# Mutating an antibody Fv against a PC4 domain protein

The target is a transcriptional coactivator p15 (PC4) C-terminal domain-containing protein.

Target sequence: MGKEVTFEIVKELGVLSEGKNGWTKQVNIVKWNNGKPKLDIRDWNEDRSKMGKGITLNYDDVQLLFDILEDCKDDLDI

Starting Fv, numbered sequentially along each chain: VH: QVQLVQSGSELKKPGASVKVSCKASEYNITDSPMNWVKQAPGQGFEWMGWIYPLLEETTYAQGFTGRFVFSLDTSVSTAYLQISSLKAEDTATYYCANQKRTWLLYWGQGTTVTVSS VL: DVVMTQTPPSLPVNPGEPASISCRSSQSLGPRIQRYRVHWYLQKPGQSPQLLIYKASNRASGVPDRFSGSGSGTDFTLKISWVEAEDVGVYFCSQSHRSRTTFGGGTKLEIK

Predicted structure:
């Protein structure tokens, strides 16, 4: 049989929004398939038994994203 | 207030090893990268790399990929730099520095390692 | 590696006069956000370094407003509006590209 996808929540960082049926968009540090921890932004159901679409960012991505958002605050009216 | 206190100066012979400690106060050393910086006598700074336990990342600068090892002991909030097979060119003051985003915000007082025959 | 070229290597200045130190990176680190990766440090005689300016233009806590930083692209400048005796030491710029830091060669500021 094929290998199951595994994950470990290393650290919970926050919740961005609430969706339908107890789903939330969460920011966590996650290890995928026993890999190194990375920042992950993803929809999860209430007990994290199901995962939705998301994106994983390495450390360089996180640093650059922070700088981009800071630089474009006026574009976003924040 | 974050303080980084390093171990005392060391006099070593070529071929020996040294382990420099950097103890952090009022700060969890797993929460941001700990950097190491070399300053040879009368010279500028060479960045040696960093260790970031939360992300299980260790990065060594190009000239520091062999005889140099970064480590941590979180139970005593202490970072370590180990240099093996010491050479004369390893004579320098070594600094630990706590990183915030991309800058080095808090610096240890430095540890002078002298390697001489 | 990105090379930071810092000039001048030595800067003798009379008290009360302005001072200017330049750093140039060997490559562009991104057009809009490169300044967020350039920082300045001061090492006073016998001391460890201290952060002076971060993100090209922001003064660190406790740094007098006679210090200012500017720049974009590959060219960055630290200015001291009027030099005081306590400003003597060695000034270093730095940059971080892809989580790897390099330092400028340093500028020794001295009182004439």
């Amino acid at each position: 049989m094929g290998k199951e996808v595994t994950f470990e929540i290393v650290k919970e960082l926050g919740v961005l929004s609430e969706g339908k049926n107890g789903w939330t968009k969460q920011v966590n540090i996650v290890k995928w398939n026993n890999g190194k921890p990375k920042l992950d932004i993803r929809d999860w159901n209430e007990d994290r038994s199901k995962m939705g679409k998301g994106i994983t960012l390495n450390y360089d991505d996180v640093q650059l994203l922070f700088d981009i958002l800071e630089d474009c605050k006026d574009d976003l009216d924040i | 207030q974050v303080q980084l206190v390093q171990s005392g100066s060391e006099l070593k012979k070529p071929g020996a090893s040294v382990k420099v400690s950097c103890k952090a106060s009022e700060y969890n050393i797993t929460d941001s990268p700990m950097n190491w910086v070399k300053q040879a006598p009368g010279q500028g700074f060479e960045w040696m790399g960093w260790i970031y336990p939360l992300l299980e990342e260790t990065t060594y600068a190009q000239g520091f990929t062999g005889r140099f090892v970064f480590s941590l002991d979180t139970s005593v909030s202490t970072a370590y730099l180990q240099i093996s097979s010491l050479k004369a060119e390893d004579t320098a003051t070594y600094y630990c520095a706590n990183q915030k985003r991309t800058w080095l915000l808090y610096w240890g007082q430095g540890t002078t390692v002298t390697v001489s025959s | 590696d990105v090379v930071m070229t810092q000039t001048p290597p030595s800067l003798p200045v009379n008290p009360g006069e302005p001072a200017s130190i330049s750093c140039r990176s060997s490559q562009s680190l991104g057009p809009r956000i490169q300044r967020y990766r350039v920082h300045w440090y001061l090492q006073k005689p016998g001391q460890s370094p201290q952060l002076l300016i971060y993100k090209a233009s922001n003064r660190a806590s406790g740094v007098p407003d006679r210090f200012s930083g500017s720049g974009s692209g590959t060219d960055f400048t630290l200015k001291i509006s009027w030099v005081e005796a306590e400003d003597v030491g060695v000034y270093f710029c730095s940059q971080s590209h892809r989580s790897r830091t390099t330092f400028g060669g340093g500028t020794k500021l001295e009182i004439k």

All structures and binding outcomes here are computer predictions, not measurements.

## 1. Heavy-chain L55Y

Heavy-chain L55, in CDR-H2, rests against target I29, P37 and Y59. With tyrosine there, the variant comes out about level in the prediction, so the starting design remains the parent. The ring contacts target K38 and Y59 while heavy-chain L54 picks up I29, apparently an even trade.

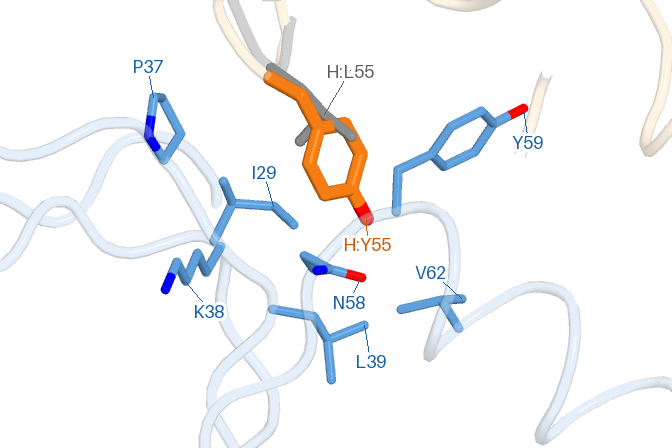
Heavy-chain L55Y near target I29, P37, K38 and Y59, with the old side chain gray, the new one orange and target residues blue. Each close-up shows one of several predicted models, with close polar atoms joined by dashes; the text follows the consensus of the predictions, so the two can differ.

## 2. Heavy-chain Y52F+E57Q

Heavy-chain Y52 lies against target Y59, and heavy-chain E57 forms a salt bridge with target K36. The variant comes out ahead in the prediction and becomes the parent. Phenylalanine keeps the Y59 contact, while glutamine gives up the bridge and only grazes Y59. Shedding a hydroxyl may suit the aromatic packing, but neither mutation is tested alone.

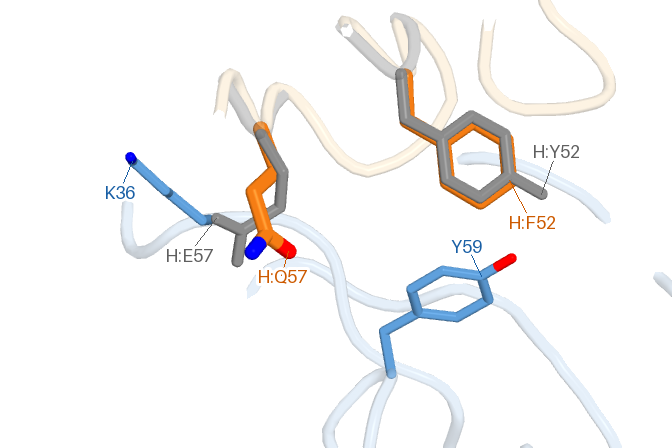
Heavy-chain Y52F+E57Q with target K36 and Y59.

## 3. Heavy-chain F52I+R101N

Heavy-chain F52 contacts target Y59. Heavy-chain R101, in CDR-H3, spans a target helix, making a backbone hydrogen bond to Q63, leaning on F66 and pairing with D67 and E70. The prediction puts this variant far behind. Isoleucine still reaches Y59, but asparagine keeps only the backbone bond, so the lost arginine contacts are a likely cost.

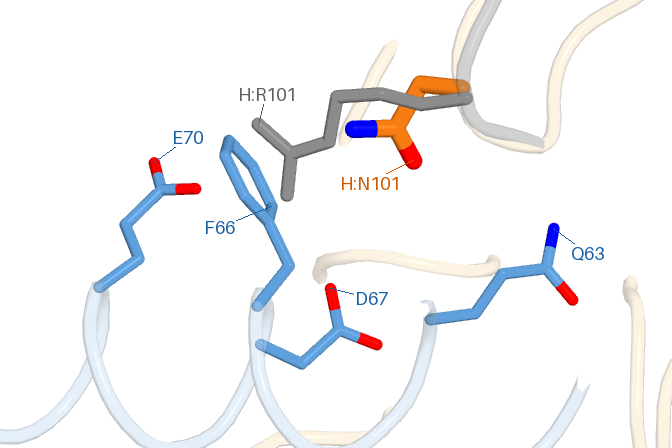
Heavy-chain R101N with target Q63, F66, D67 and E70.

## 4. Heavy-chain L55F + light-chain Y36R

Heavy-chain L55 touches target I29, P37 and Y59. Light-chain Y36, in CDR-L1, covers target D67, E70 and D71, hydrogen-bonding to D71. The predicted result is roughly a tie, and the parent stays.

Phenylalanine exchanges target P37 for K38. Arginine bridges to E70 and D71, but light-chain R32 and R35 lose their D71 bridges and light-chain I33 leaves D67. The added charge may simply compete with its neighbors.

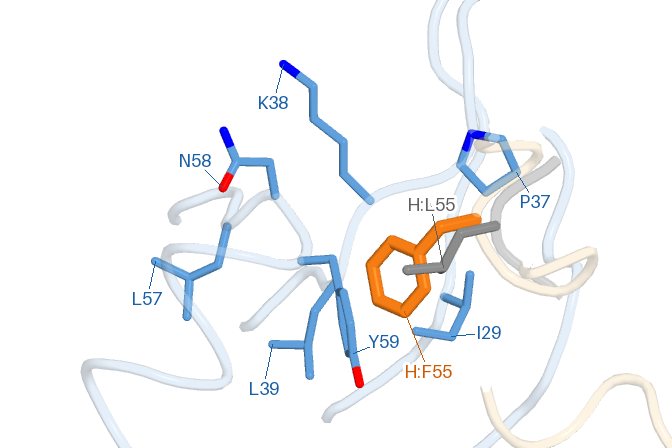
Heavy-chain L55F with target I29, P37, K38 and Y59.

## 5. Heavy-chain Q99F

Heavy-chain Q99, in CDR-H3, brushes target Y59 and Q63. This variant falls behind in the prediction. Phenylalanine hardly reaches Y59, and hydrogen bonds disappear from heavy-chain R101 to target Q63 and from light-chain Y36 to the target D71 backbone. The bulky ring probably unsettles nearby contacts.

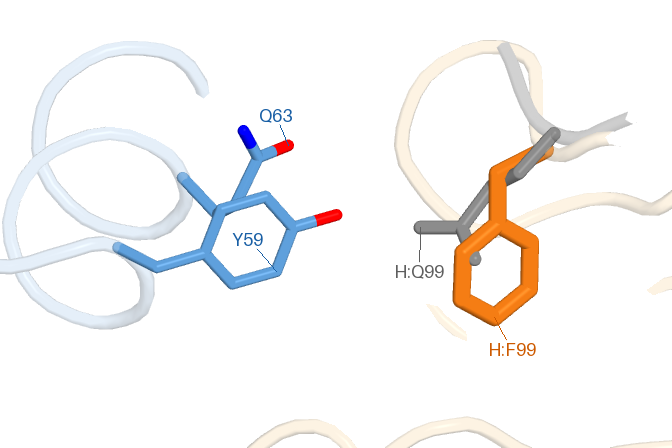
Heavy-chain Q99F with target Y59 and Q63.

## 6. Heavy-chain P33Y+R101H

Heavy-chain P33, in CDR-H1, sits against target Y59, while heavy-chain R101 holds target Q63, F66, D67 and E70. The pair comes out far behind in the prediction. The variant cannot be placed reliably on the target, so contacts offer no explanation.

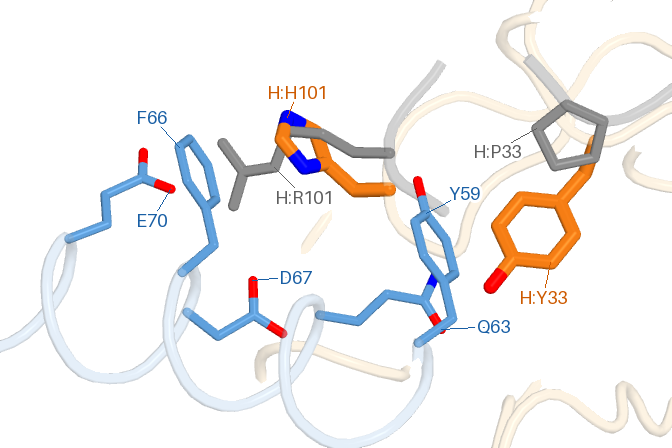
Heavy-chain P33Y+R101H with target Y59, Q63, F66, D67 and E70.

## 7. Heavy-chain Q57E + light-chain R37Y

Heavy-chain Q57 skims target Y59, and light-chain R37, in CDR-L1, forms a salt bridge with target D67. In the prediction, the variant lands far behind. Glutamate restores the bridge to target K36, but tyrosine only grazes L64 and D67, and light-chain R32 and Y36 lose some packing. The D67 bridge appears to matter more than the K36 bridge.

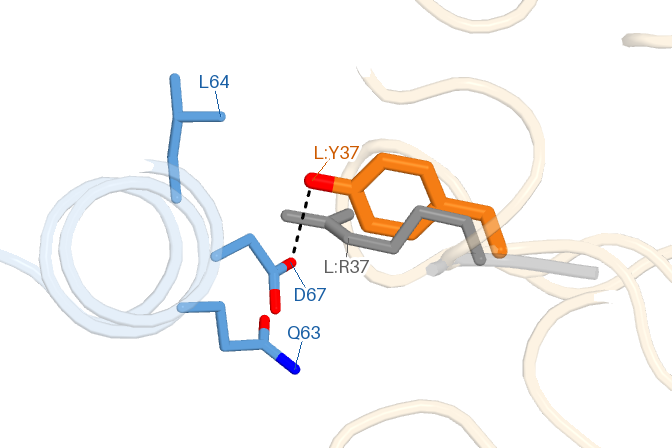
Light-chain R37Y with target Q63, L64 and D67.

## 8. Heavy-chain R101N + light-chain R37N

Both arginines pair with target D67, and heavy-chain R101 also engages target Q63, F66 and E70. Replacing them leaves the variant behind in the prediction. Heavy-chain N101 makes only glancing contacts, while light-chain N37 hydrogen-bonds to D67. Neutral amides seem poor substitutes for long, positive side chains on this acidic helix.

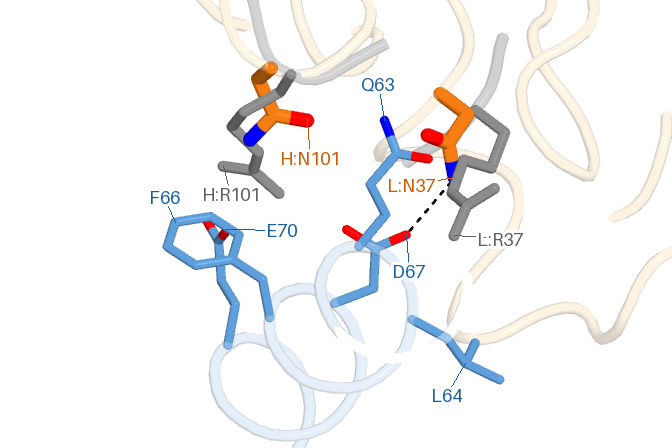
Heavy-chain R101N + light-chain R37N with target Q63, F66, D67 and E70.

## 9. Light-chain R32S+R37K

Light-chain R32 and R37 form salt bridges with target D71 and D67, respectively. The variant finishes far behind in the prediction. Serine makes no lasting contact, and lysine turns to target D60 and L64, while light-chain I33 and Y36 also lose contacts. Where the charge lands may matter, although the two mutations cannot be separated.

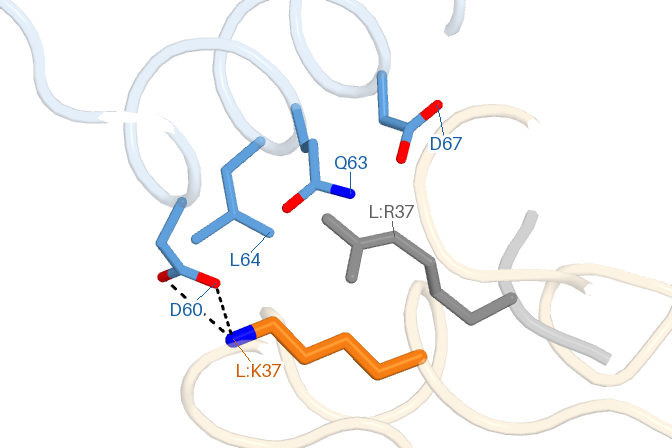
Light-chain R37K with target D60, L64 and D67.

## 10. Light-chain R98K

Light-chain R98, in CDR-L3, just reaches target D60. Lysine comes out about even in the prediction and is not kept. Its contact is equally faint, suggesting that this peripheral site tolerates a conservative swap.

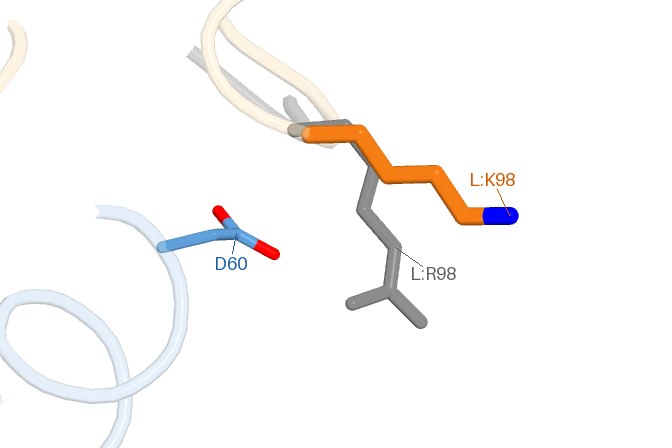
Light-chain R98K with target D60.

## 11. Light-chain R37L

Light-chain R37, the partner of target D67, now changes alone. The prediction places the variant far behind. Leucine settles against target L64, light-chain R32 lets go of target D71, and the backbone bond of heavy-chain R101 moves from target Q63 to Y59. The arginine's bridge probably helps align the wider interface.

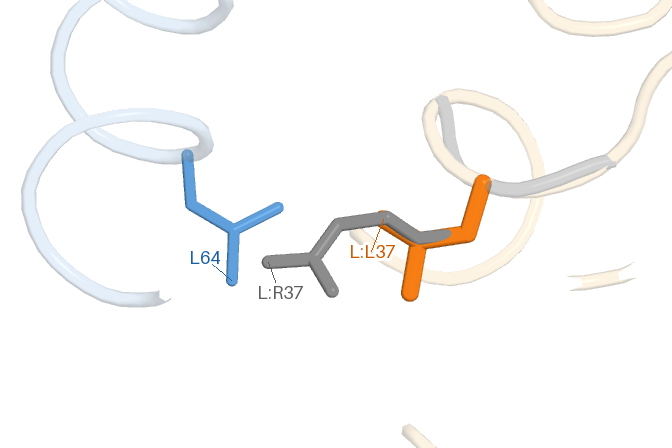
Light-chain R37L with target L64, the old binder overlaid on the new pose.

## 12. Heavy-chain R101S + light-chain S99N

Heavy-chain R101 engages target Q63, F66, D67 and E70, and light-chain S99, in CDR-L3, hydrogen-bonds to target D60 and Q63. This pair comes out behind in the prediction. Light-chain N99 preserves those bonds and adds target Y59, but heavy-chain S101 retains only the backbone bond. Losing arginine likely outweighs the added packing.

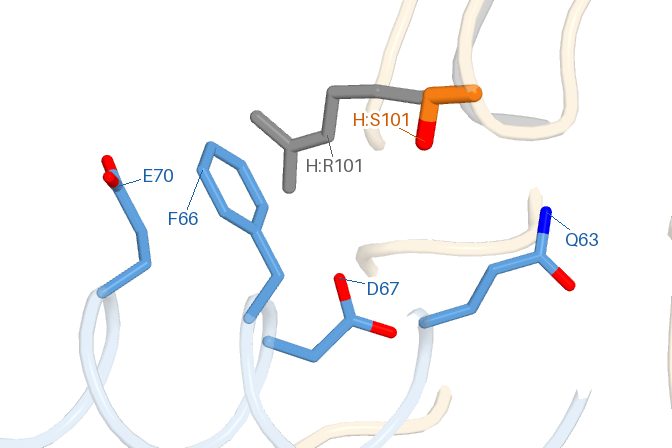
Heavy-chain R101S with target Q63, F66, D67 and E70.

## 13. Heavy-chain P53R + light-chain I33L

Heavy-chain P53 has no persistent target contact, and light-chain I33 touches target D67. The variant moves ahead in the prediction, and both mutations carry forward. Heavy-chain R53 also finds no stable partner, while leucine extends across target D67, I68 and D71. Broader packing on the helix is a plausible cause, though arginine could contribute indirectly.

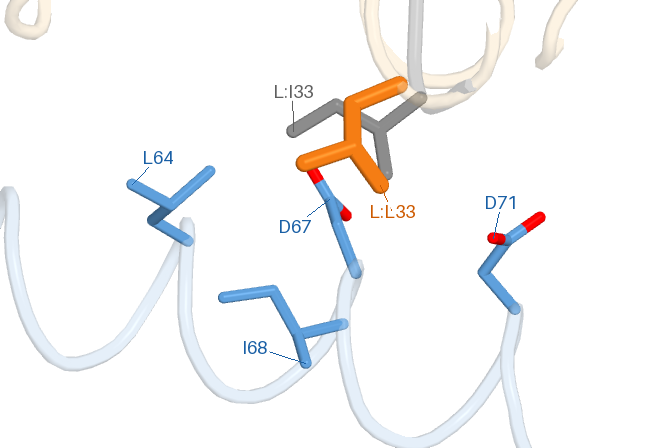
Light-chain I33L with target D67, I68 and D71.

## 14. Heavy-chain Q99D + light-chain S99L

In the new parent, heavy-chain Q99 hydrogen-bonds to target Y59, and light-chain S99 to target D60 and Q63. The variant drops far behind in the prediction. Aspartate disengages, leucine meets Y59 and D60 without hydrogen bonds, and heavy-chain R101 loses its bond to Q63. Disrupting this polar network is the likely penalty.

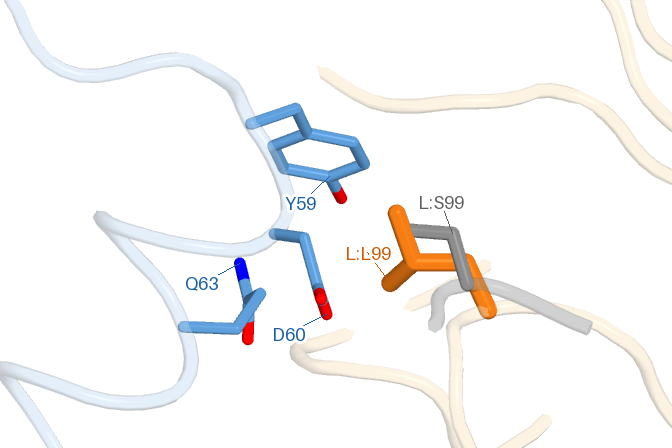
Light-chain S99L with target Y59, D60 and Q63.

## 15. Heavy-chain F52I + light-chain L33I

Heavy-chain F52 rests on target Y59, and light-chain L33 on target D67, I68 and D71. With both as isoleucine, the variant is far behind in the prediction. Heavy-chain I52 loses Y59, and light-chain I33 keeps only D71. Isoleucine branches near the backbone and may fit these sites less well.

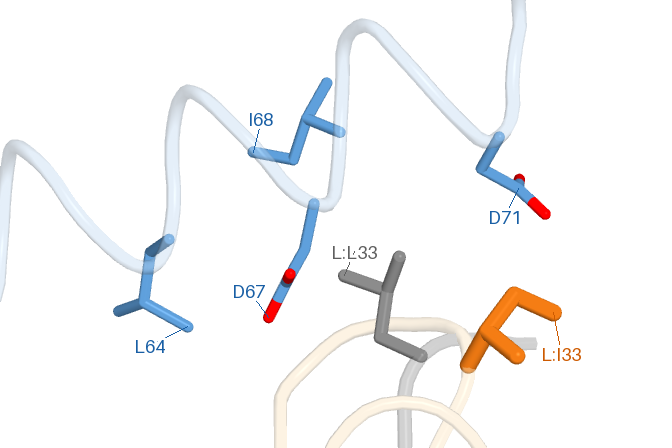
Light-chain L33I with target D67, I68 and D71.

## 16. Heavy-chain F52S + light-chain Y36F

Heavy-chain F52 contacts target Y59, while light-chain Y36 lies over target D67, E70 and D71 and hydrogen-bonds to D71. The prediction leaves this variant far behind. Serine loses Y59, and heavy-chain L55 slips off target I29 and P37. Light-chain F36 keeps the packing but not the hydrogen bond. The missing ring, the missing hydroxyl or both could be responsible.

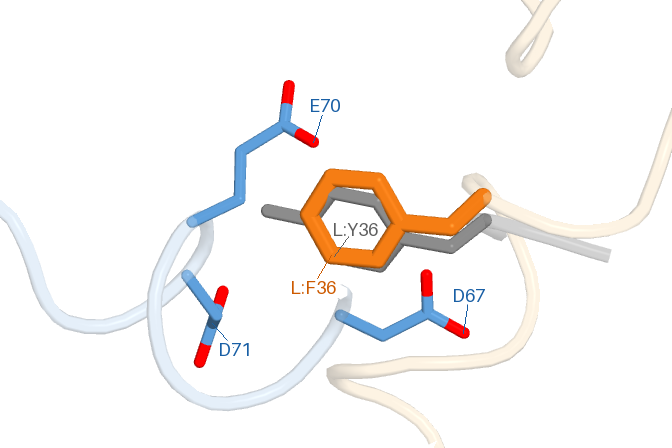
Light-chain Y36F with target D67, E70 and D71.

## 17. Heavy-chain L55F

Heavy-chain L55 still touches target I29, P37 and Y59. Phenylalanine alone comes out ahead in the prediction, giving a new parent. It contacts I29, K38 and Y59, although heavy-chain Q99 and light-chain S99 lose hydrogen bonds to target Y59 and Q63, respectively.

Unlike tyrosine in variant 1, this ring keeps the hydrophobic I29 while reaching K38, which may explain the gain. In variant 4, light-chain Y36R or the different parent may mask that benefit.

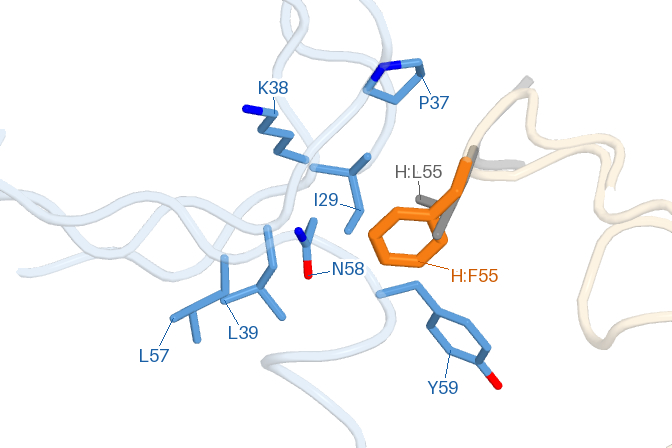
Heavy-chain L55F with target I29, P37, K38 and Y59.

## 18. Heavy-chain E56W+R101N

Heavy-chain E56 pairs with target K31 and touches P37, while heavy-chain R101 holds target Q63, F66, D67 and E70. The variant ends up far behind in the prediction. Tryptophan keeps only P37, and asparagine only the backbone bond to Q63. Lost salt bridges at either site probably contribute.

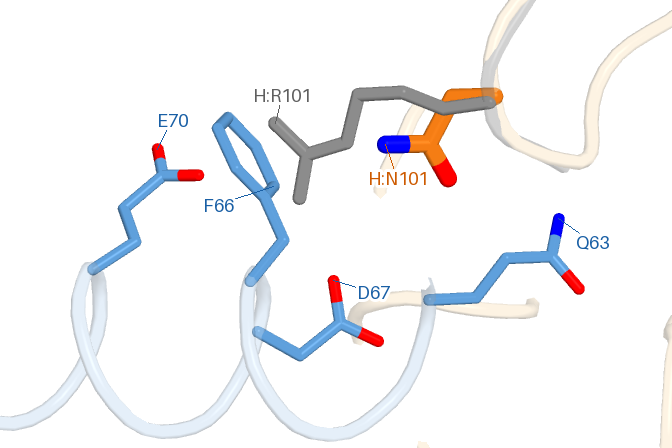
Heavy-chain R101N with target Q63, F66, D67 and E70.

## Final design and predicted preferences

Variant 17 is the best overall, far ahead of the start in the prediction and with a confidently modelled interface. It carries heavy-chain Y52F+P53R+L55F+E57Q and light-chain I33L.

Final Fv: VH: QVQLVQSGSELKKPGASVKVSCKASEYNITDSPMNWVKQAPGQGFEWMGWIFRLFEQTTYAQGFTGRFVFSLDTSVSTAYLQISSLKAEDTATYYCANQKRTWLLYWGQGTTVTVSS VL: DVVMTQTPPSLPVNPGEPASISCRSSQSLGPRLQRYRVHWYLQKPGQSPQLLIYKASNRASGVPDRFSGSGSGTDFTLKISWVEAEDVGVYFCSQSHRSRTTFGGGTKLEIK

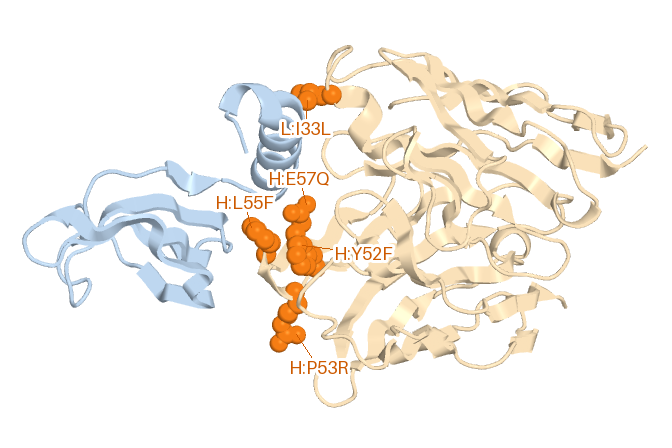
The final complex, with the target pale blue, the binder pale orange and side chains changed from the start as orange spheres.

The predictions favor positive side chains along the target's acidic helix: heavy-chain R101 at D67 and E70, light-chain R37 at D67, light-chain K55 at E70, and light-chain R32 and R35 at D71. Light-chain L33 and Y36 add packing there, and the small, polar light-chain S99 hydrogen-bonds to target D60.

Around target Y59, they favor nonpolar rings at heavy-chain F52 and F55, alongside the retained heavy-chain P33 and W50. Nearby, heavy-chain E56 supplies a negative partner for target K31.

They chiefly disfavor replacing heavy-chain R101 or light-chain R37. Every such variant falls behind, though only R37 is tested alone. Phenylalanine at heavy-chain position 99 also falls behind, and paired mutations suggest avoiding a nonaromatic residue at heavy-chain position 52 or leucine at light-chain position 99.